# Recognizing a mixed hydrophobic and charged surface on an amino acid-binding protein

This site on an amino acid-binding protein from a Planctomycetota bacterium combines an exposed strand edge, hydrophobic side chains and a largely acidic border. A binder must cover the nonpolar surface while compensating the polar groups it takes out of water.

The target sequence is: MIRKQLSFFLANKPGTWVRIGKAFKEGGVNILALTVSDTVDHAVVRLIVDDPQKALEILEERGLIVLEGEVLEIHLPNSPGKFLEIAEKCAAAGINIDYVYGSLPSQESREGTLYLHVSDLEKAQQVLS

The starting design is a 69-residue minibinder: MTVIQEIKERLRKFFSPEEIKKMLPFQYPEIVKYGKKIHVKNPEQKEILGDFRDYLLKHPEKAEEELKQ

In silico complex, binder last:
């Protein structure tokens, strides 16, 4: 499944996340997944939300510059070798995995959710389907 | 003055030099390598970042070199 990803630059200071969280709560936007790549004084935030258009509006209203892209949402069992299978299929197809985030399930037999940013999204969807 | 230096100067109305120094190199791969769309509400900023995006796509190697200074 293809999901929209929103990414933006955020000051790495106390309270910054509270302001974002309050804005999303007031707008009724739920965060499905996020990752943060930290620098010394700023963070690159990457978000998956239930309402990307509303989240984009909220972030823009706050003066943020938002980059919109797409990622592949995959579900996999939490067992050895399942991520390796995904990586092998991408490599065999000449697809680079630029980054991955999400969570694996904490309880037995339930699937985890991963979000892959890849060099060829539609090809990755085909080979990982 | 390079195209990137002119873009930085135009952005100084809205952002500190420290913010600009980090923001543009972050945006470069997101635009050039990953083809992401830029969204910003302020129309003057939208114009400046549109010019930045256009330059990156036309002259990516030159723009990358200019961003390193």
């Amino acid at each position: 499944m293809i999901r929209k990803q929103l990414s933006f630059f955020l000051a790495n200071k106390p309270g910054t996340w509270v302001r974002i969280g309050k804005a999303f709560k007031e707008g009724g936007v739920n965060i499905l997944a996020l990752t943060v790549s930290d620098t010394v004084d700023h963070a690159v935030v990457r978000l998956i939300v239930d309402d990307p258009q509303k989240a984009l509006e909220i972030l823009e209203e706050r003066g943020l510059i938002v980059l919109e892209g797409e990622v592949l949402e995959i579900h996999l069992p939490n067992s050895p070798g399942k991520f390796l299978e995904i990586a092998e299929k991408c490599a065999a197809a000449g697809i680079n995995i630029d980054y991955v985030y999400g969570s694996l399930p904490s309880q037995e037999s339930r699937e985890g959710t991963l979000y892959l940013h890849v060099s060829d999204l539609e090809k990755a969807q085909q080979v990982l389907s | 003055m390079t195209v990137i230096q002119e873009i930085k100067e135009r952005l100084r109305k809205f952002f500190s030099p420290e913010e600009i120094k980090k923001m543009l190199p972050f945006q470069y791969p997101e635009i050039v390598k990953y083809g992401k769309k830029i969204h910003v509400k302020n129309p003057e900023q939208k114009e400046i970042l549109g010019d930045f995006r256009d330059y990156l796509l036309k002259h990516p190697e030159k723009a990358e070199e200019e961003l390193k200074q």

All structures and binding effects described here are computed, not measured.

At the start, the binder's second helix lies across target Phe9, Val44 and Leu67, and its short strand pairs with the backbone of target Val66 and Glu68. Each round mutates the incumbent, the best design so far, and is judged against it. Mutations carry forward only when their variant becomes the incumbent.

## The charged border

Round 1 makes Y34R, which is predicted to be very harmful to binding. Binder Tyr34, on the second helix, rests against target Asp98 and His117. Arginine might seem to suit the aspartate, but the variant cannot be placed reliably on the target, so its contacts are unknown.

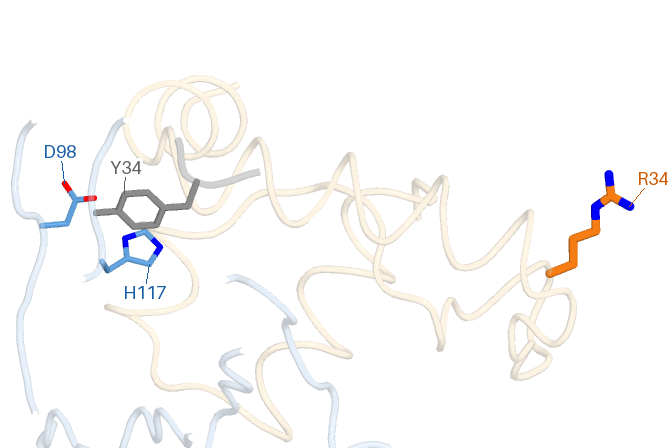
Y34R laid onto the earlier design's pose, with the old side chain gray, the new one orange, and target Asp98 and His117 blue. The close-ups each come from a single predicted structure, whose polar contacts are dashed; the discussion ignores those that don't recur across predictions.

For E30R+K41E in round 2, the computed verdict is strongly unfavorable. Binder Glu30 forms a salt bridge with target Arg46, and binder Lys41 with target Glu61. No dependable complex emerges, plausibly because both reversals bring like charges together, though their effects cannot be separated here.

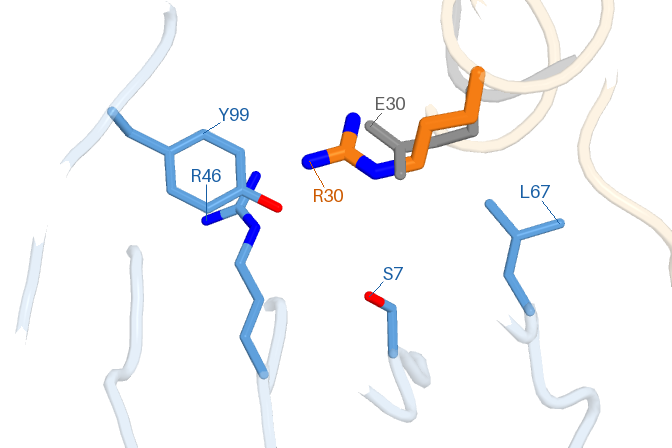
E30R with target Arg46, Leu67 and Tyr99.

## The third helix and the end of the second

In round 3, Q45I boosts predicted binding. Gln45, on the binder's third helix, only grazes target Ile65, whereas isoleucine settles against it, probably offering a better nonpolar match. Binder Lys36 also gains a hydrogen bond to target His117 and is no longer close to the like charge of target Arg46. This variant becomes the incumbent.

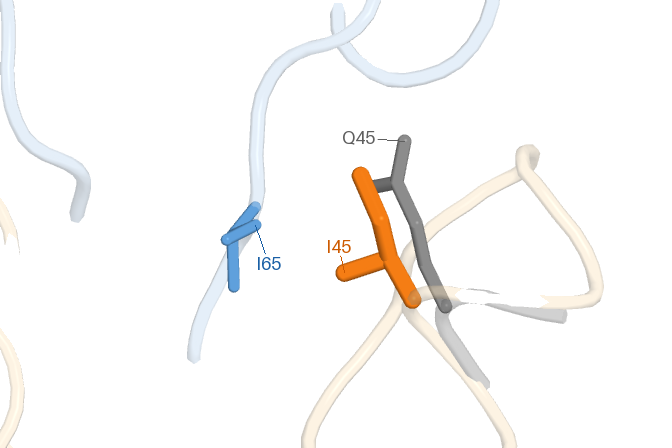
Q45I with target Ile65.

Round 4 tries Y34R on the new incumbent, and the modelled effect is very harmful. Arginine keeps contact with target His117 and replaces tyrosine's hydrogen bond to target Asp98 with a salt bridge, while binder Lys36 loses its hydrogen bond to that histidine. An added charge pair apparently cannot substitute for a rigid aromatic ring and its hydroxyl.

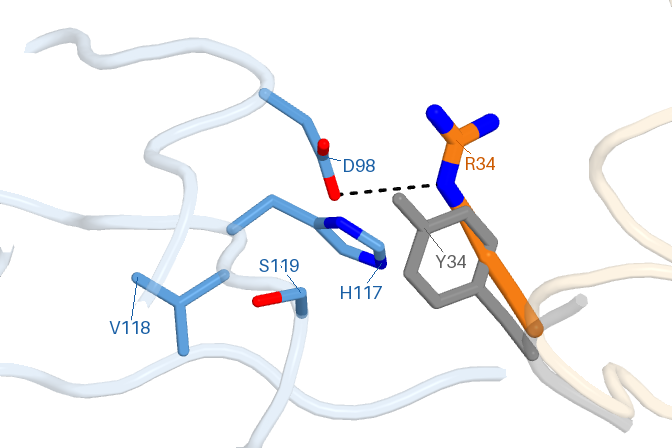
Y34R with target Asp98, His117, Val118 and Ser119.

## The patch around target Phe9 and Ile65

Looking at M23E+E30R in round 5, the predicted verdict is unfavorable. Binder Glu23 retains methionine's contact with target Phe9 and also reaches target Ile65. Binder Arg30 still touches target Leu67 but sits near the positive charge of target Arg46. Either that repulsion or a carboxylate against nonpolar surface could be responsible.

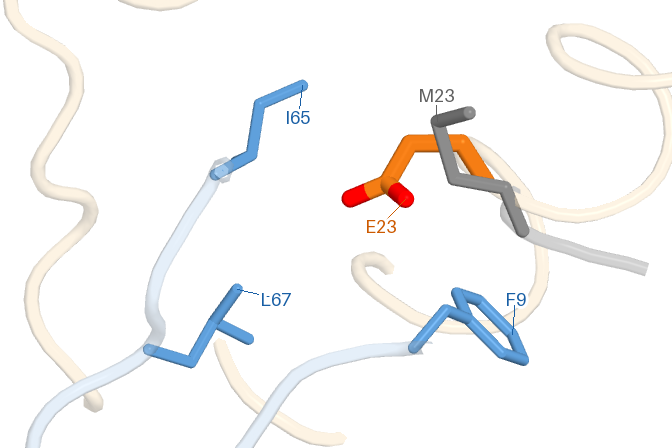
M23E with target Phe9, Ile65 and Leu67.

In round 6, F15I+M23R improves computed binding, and both mutations enter the incumbent. In a binder loop, Ile15 keeps little of phenylalanine's contact with target Ile65. Binder Arg23 spans target Phe9 and Ile65, where methionine meets only the former, and the backbone of binder Val40 gains a hydrogen bond to target Glu60. Arginine can cover nonpolar surface while leaving its charge hydrated, but neither mutation can be credited alone.

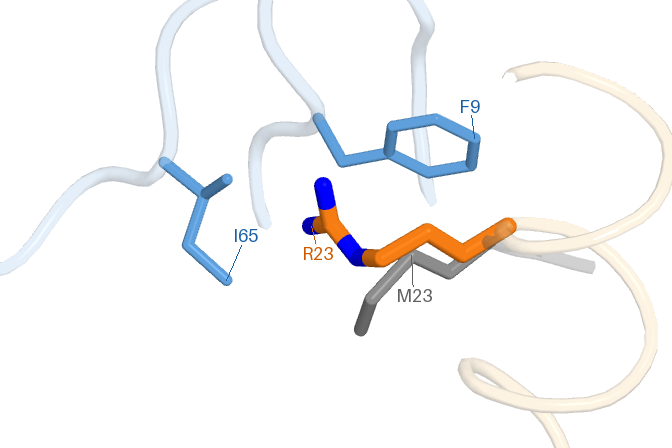
M23R with target Phe9 and Ile65.

## The acidic flanks

Round 7 applies Y34R to this incumbent, with a very harmful predicted effect. The binder gives up tyrosine's hydrogen bond to target Asp98 and its fit against target His117, and no trustworthy arrangement is found. Similar losses in different backgrounds suggest that the tyrosine itself matters.

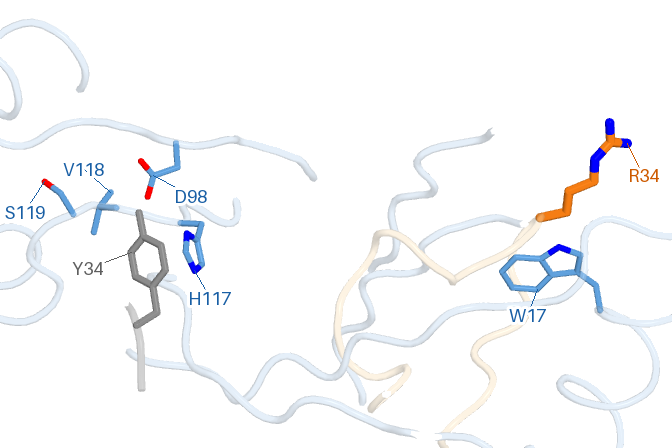
Y34R laid onto the earlier design's pose, with target Trp17, Asp98 and His117.

For K41M in round 8, the modelled verdict is strongly unfavorable. Lys41, in the loop after the binder's strand, lies along target Glu60 and Glu61 and forms a salt bridge with the latter. Methionine has similar reach but no charge, and the variant's placement becomes uncertain, which points to a need for the positive charge.

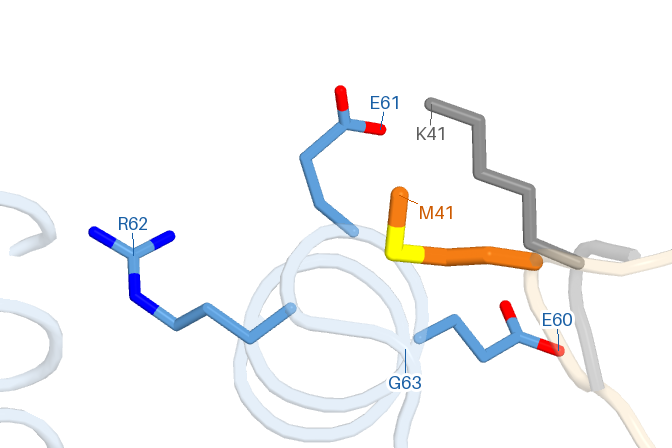
K41M laid onto the earlier design's pose, with target Glu60 and Glu61.

## The face of the second helix

In round 9, R23K sharply reduces predicted binding. Lysine preserves the charge and the contact with target Phe9, but both it and binder Ile45 lose touch with target Ile65. The hydrogen bonds from binder Tyr34 and Lys36 to target Asp98 and His117 also disappear. Arginine's longer, flatter side chain may help seat the whole helix.

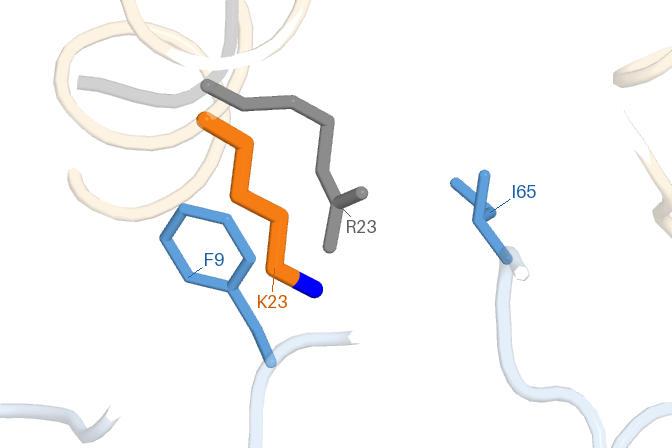
R23K with target Phe9 and Ile65.

Round 10 brings K22E+R23V, which is computed to be harmful. Binder Glu22 keeps lysine's contact with target His42 and adds hydrogen bonds to it and to target Thr39, but lies near negatively charged target Asp41. Binder Val23 reaches target Phe9 without reaching Ile65. Repulsion, reduced coverage or both may outweigh the new bonds.

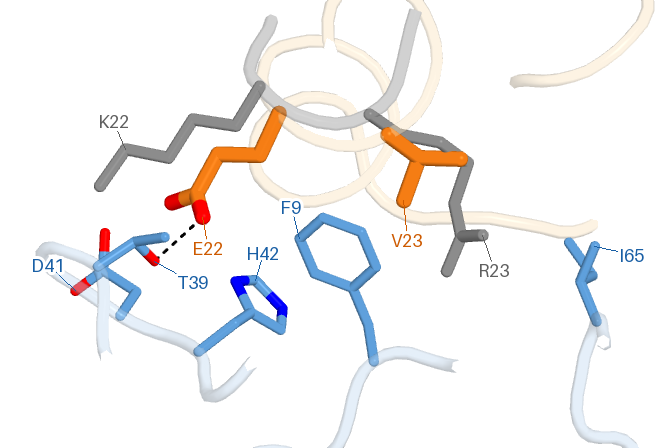
K22E+R23V with target Phe9, Thr39, Asp41, His42 and Ile65.

Looking at R23K+F26E in round 11, the predicted verdict is strongly unfavorable. Binder Phe26 covers target Phe9 and Val44, whereas glutamate merely brushes target Phe9 and Thr39. Binder Lys23 again misses target Ile65. Losing the ring is probably costly, but R23K alone already produces a large loss.

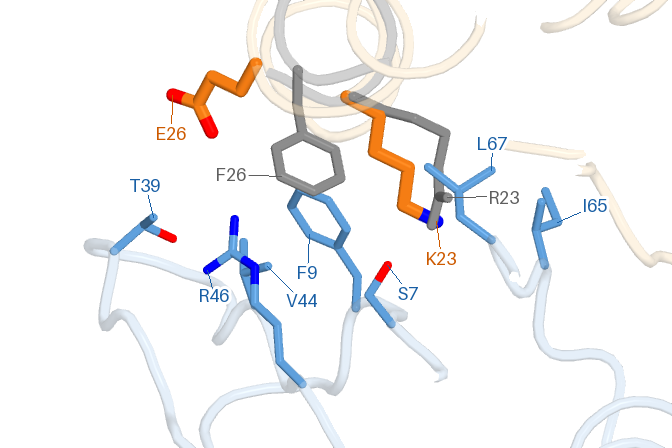
R23K+F26E with target Phe9, Thr39, Val44 and Ile65.

In round 12, F26Y+K37F weakens modelled binding. Binder Tyr26 retains target Phe9 and Val44 and adds Leu67. On the binder's strand, Phe37 keeps the backbone hydrogen bond to target Glu68 but loses lysine's packing against that residue. The cost could lie in burying a hydroxyl or in removing a positive charge beside an acid.

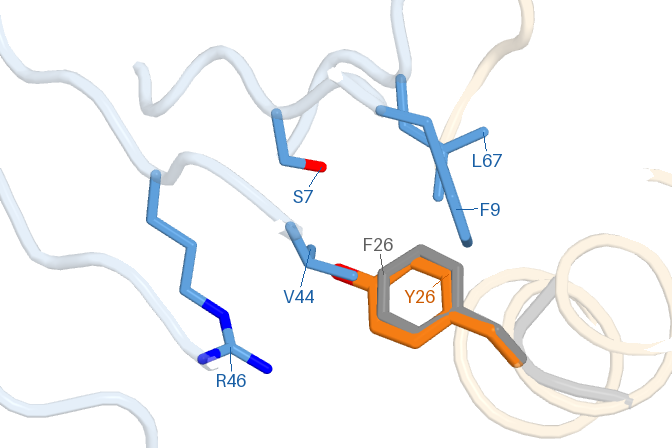
F26Y with target Phe9, Val44, Arg46 and Leu67.

Round 13 makes E30Q, which is expected to be very harmful to binding. In the incumbent, binder Glu30 leans on target Leu67 without the starting salt bridge to target Arg46. Glutamine is nearly the same shape, yet yields no reliable complex. The contacts do not explain this, although longer-range attraction to that arginine may contribute.

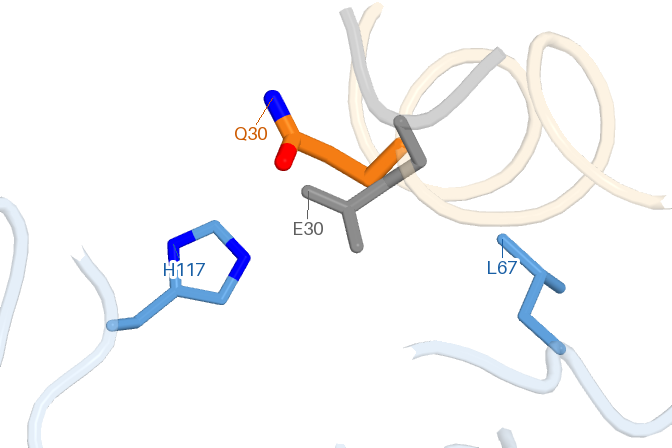
E30Q laid onto the earlier design's pose, with target Leu67 and His117.

For E30R alone in round 14, the computed verdict is strongly unfavorable. Replacing the glutamate beside target Leu67 again leaves the binder without a credible placement, consistent with a preference for negative charge near target Arg46. Why the loss is milder alongside M23E in round 5 is unclear.

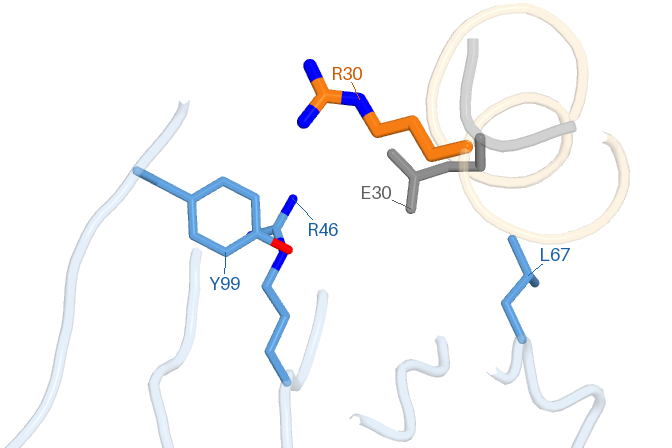
E30R with target Arg46, Leu67 and Tyr99.

In round 15, Q27F strengthens predicted binding and joins the incumbent. Binder Gln27 meets only target Leu67, while phenylalanine covers both Leu67 and Ile65. Binder Arg23 and Ile45 give up their contacts with that isoleucine, and binder Val40 loses its hydrogen bond to target Glu60. A ring spanning both aliphatic side chains seems to more than repay these losses.

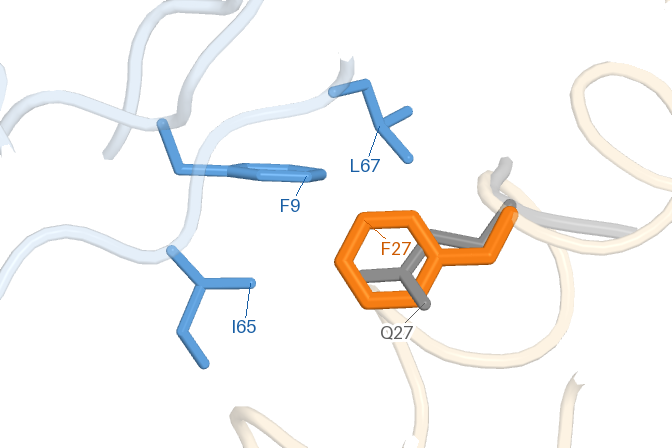
Q27F with target Phe9, Ile65 and Leu67.

Round 16 makes F26V, and the modelled effect is harmful. Binder Phe26 now contacts target Phe9, Val44 and Leu67, but valine reaches only the first. Although binder Phe27 picks up target Phe9 and binder Glu30 regains its salt bridge, position 26 appears to need size as well as hydrophobicity.

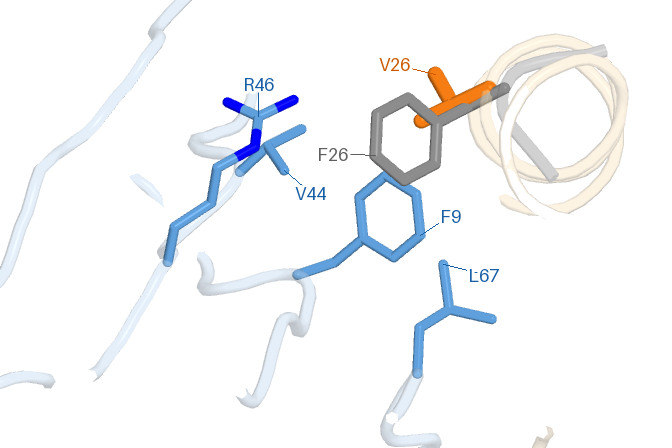
F26V with target Phe9, Val44, Arg46 and Leu67.

## The paired strand and the target's Asp41 loop

Looking at H39N in round 17, the predicted verdict is strongly unfavorable. Binder Asn39 preserves histidine's hydrogen bonds to the target's Val66 backbone and Glu68, but lies against Glu68 instead of target Leu56 and Glu60. Binder Phe26 also loses target Val44 and Leu67, and binder Tyr34 its hydrogen bond to target Asp98. The imidazole's packing probably helps position the binder.

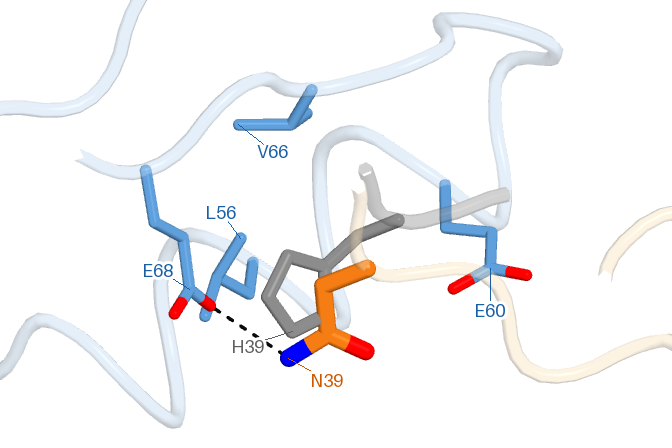
H39N with target Leu56, Glu60, Val66 and Glu68.

In round 18, K22R does not appreciably alter computed binding, and the incumbent stays. Binder Arg22 keeps lysine's salt bridge to target Asp41, adds contact with target Phe9 and His42, and hydrogen-bonds to the histidine. These additions may simply be offset by the cost of ordering and dehydrating the side chain.

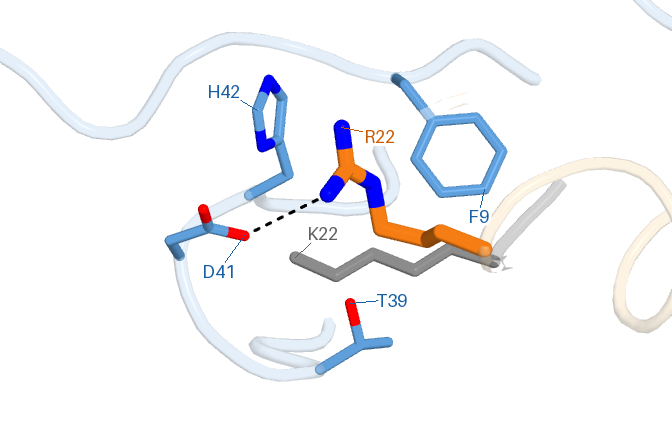
K22R with target Phe9, Thr39, Asp41 and His42.

## The interface as a whole

The best design is that of round 15, carrying F15I+M23R+Q27F+Q45I. It is predicted to bind far better than the start, with a confidently modelled interface.

Its sequence is: MTVIQEIKERLRKFISPEEIKKRLPFFYPEIVKYGKKIHVKNPEIKEILGDFRDYLLKHPEKAEEELKQ

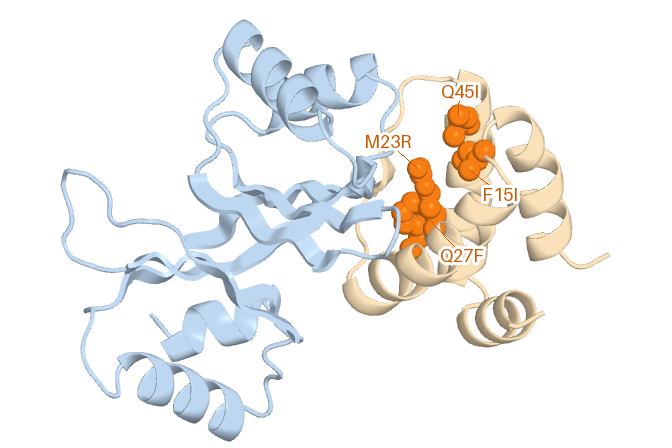
The final complex, with the target pale blue, the binder pale orange and side chains that differ from the start as orange spheres.

The predictions favor a binder that covers target Phe9, Val44, Ile65 and Leu67 with phenylalanines at positions 26 and 27, flanked by arginine rather than lysine at 23. Isoleucine at 45 helps when introduced, although its contact does not persist. Binder residues 37 and 39 pair with the target's strand edge, with histidine at 39 also reaching the target's helix.

Around this center, the predictions favor binder Glu30 near target Arg46, binder Tyr34 against target Asp98 and His117, and binder Lys41 beside target Glu60 and Glu61. Either lysine or arginine serves at position 22, opposite target Asp41. They disfavor shrinking the central rings, removing or reversing the charges at 30 and 41, and trading a well-fitted ring for a side chain that offers a salt bridge or the same hydrogen bonds without the same shape.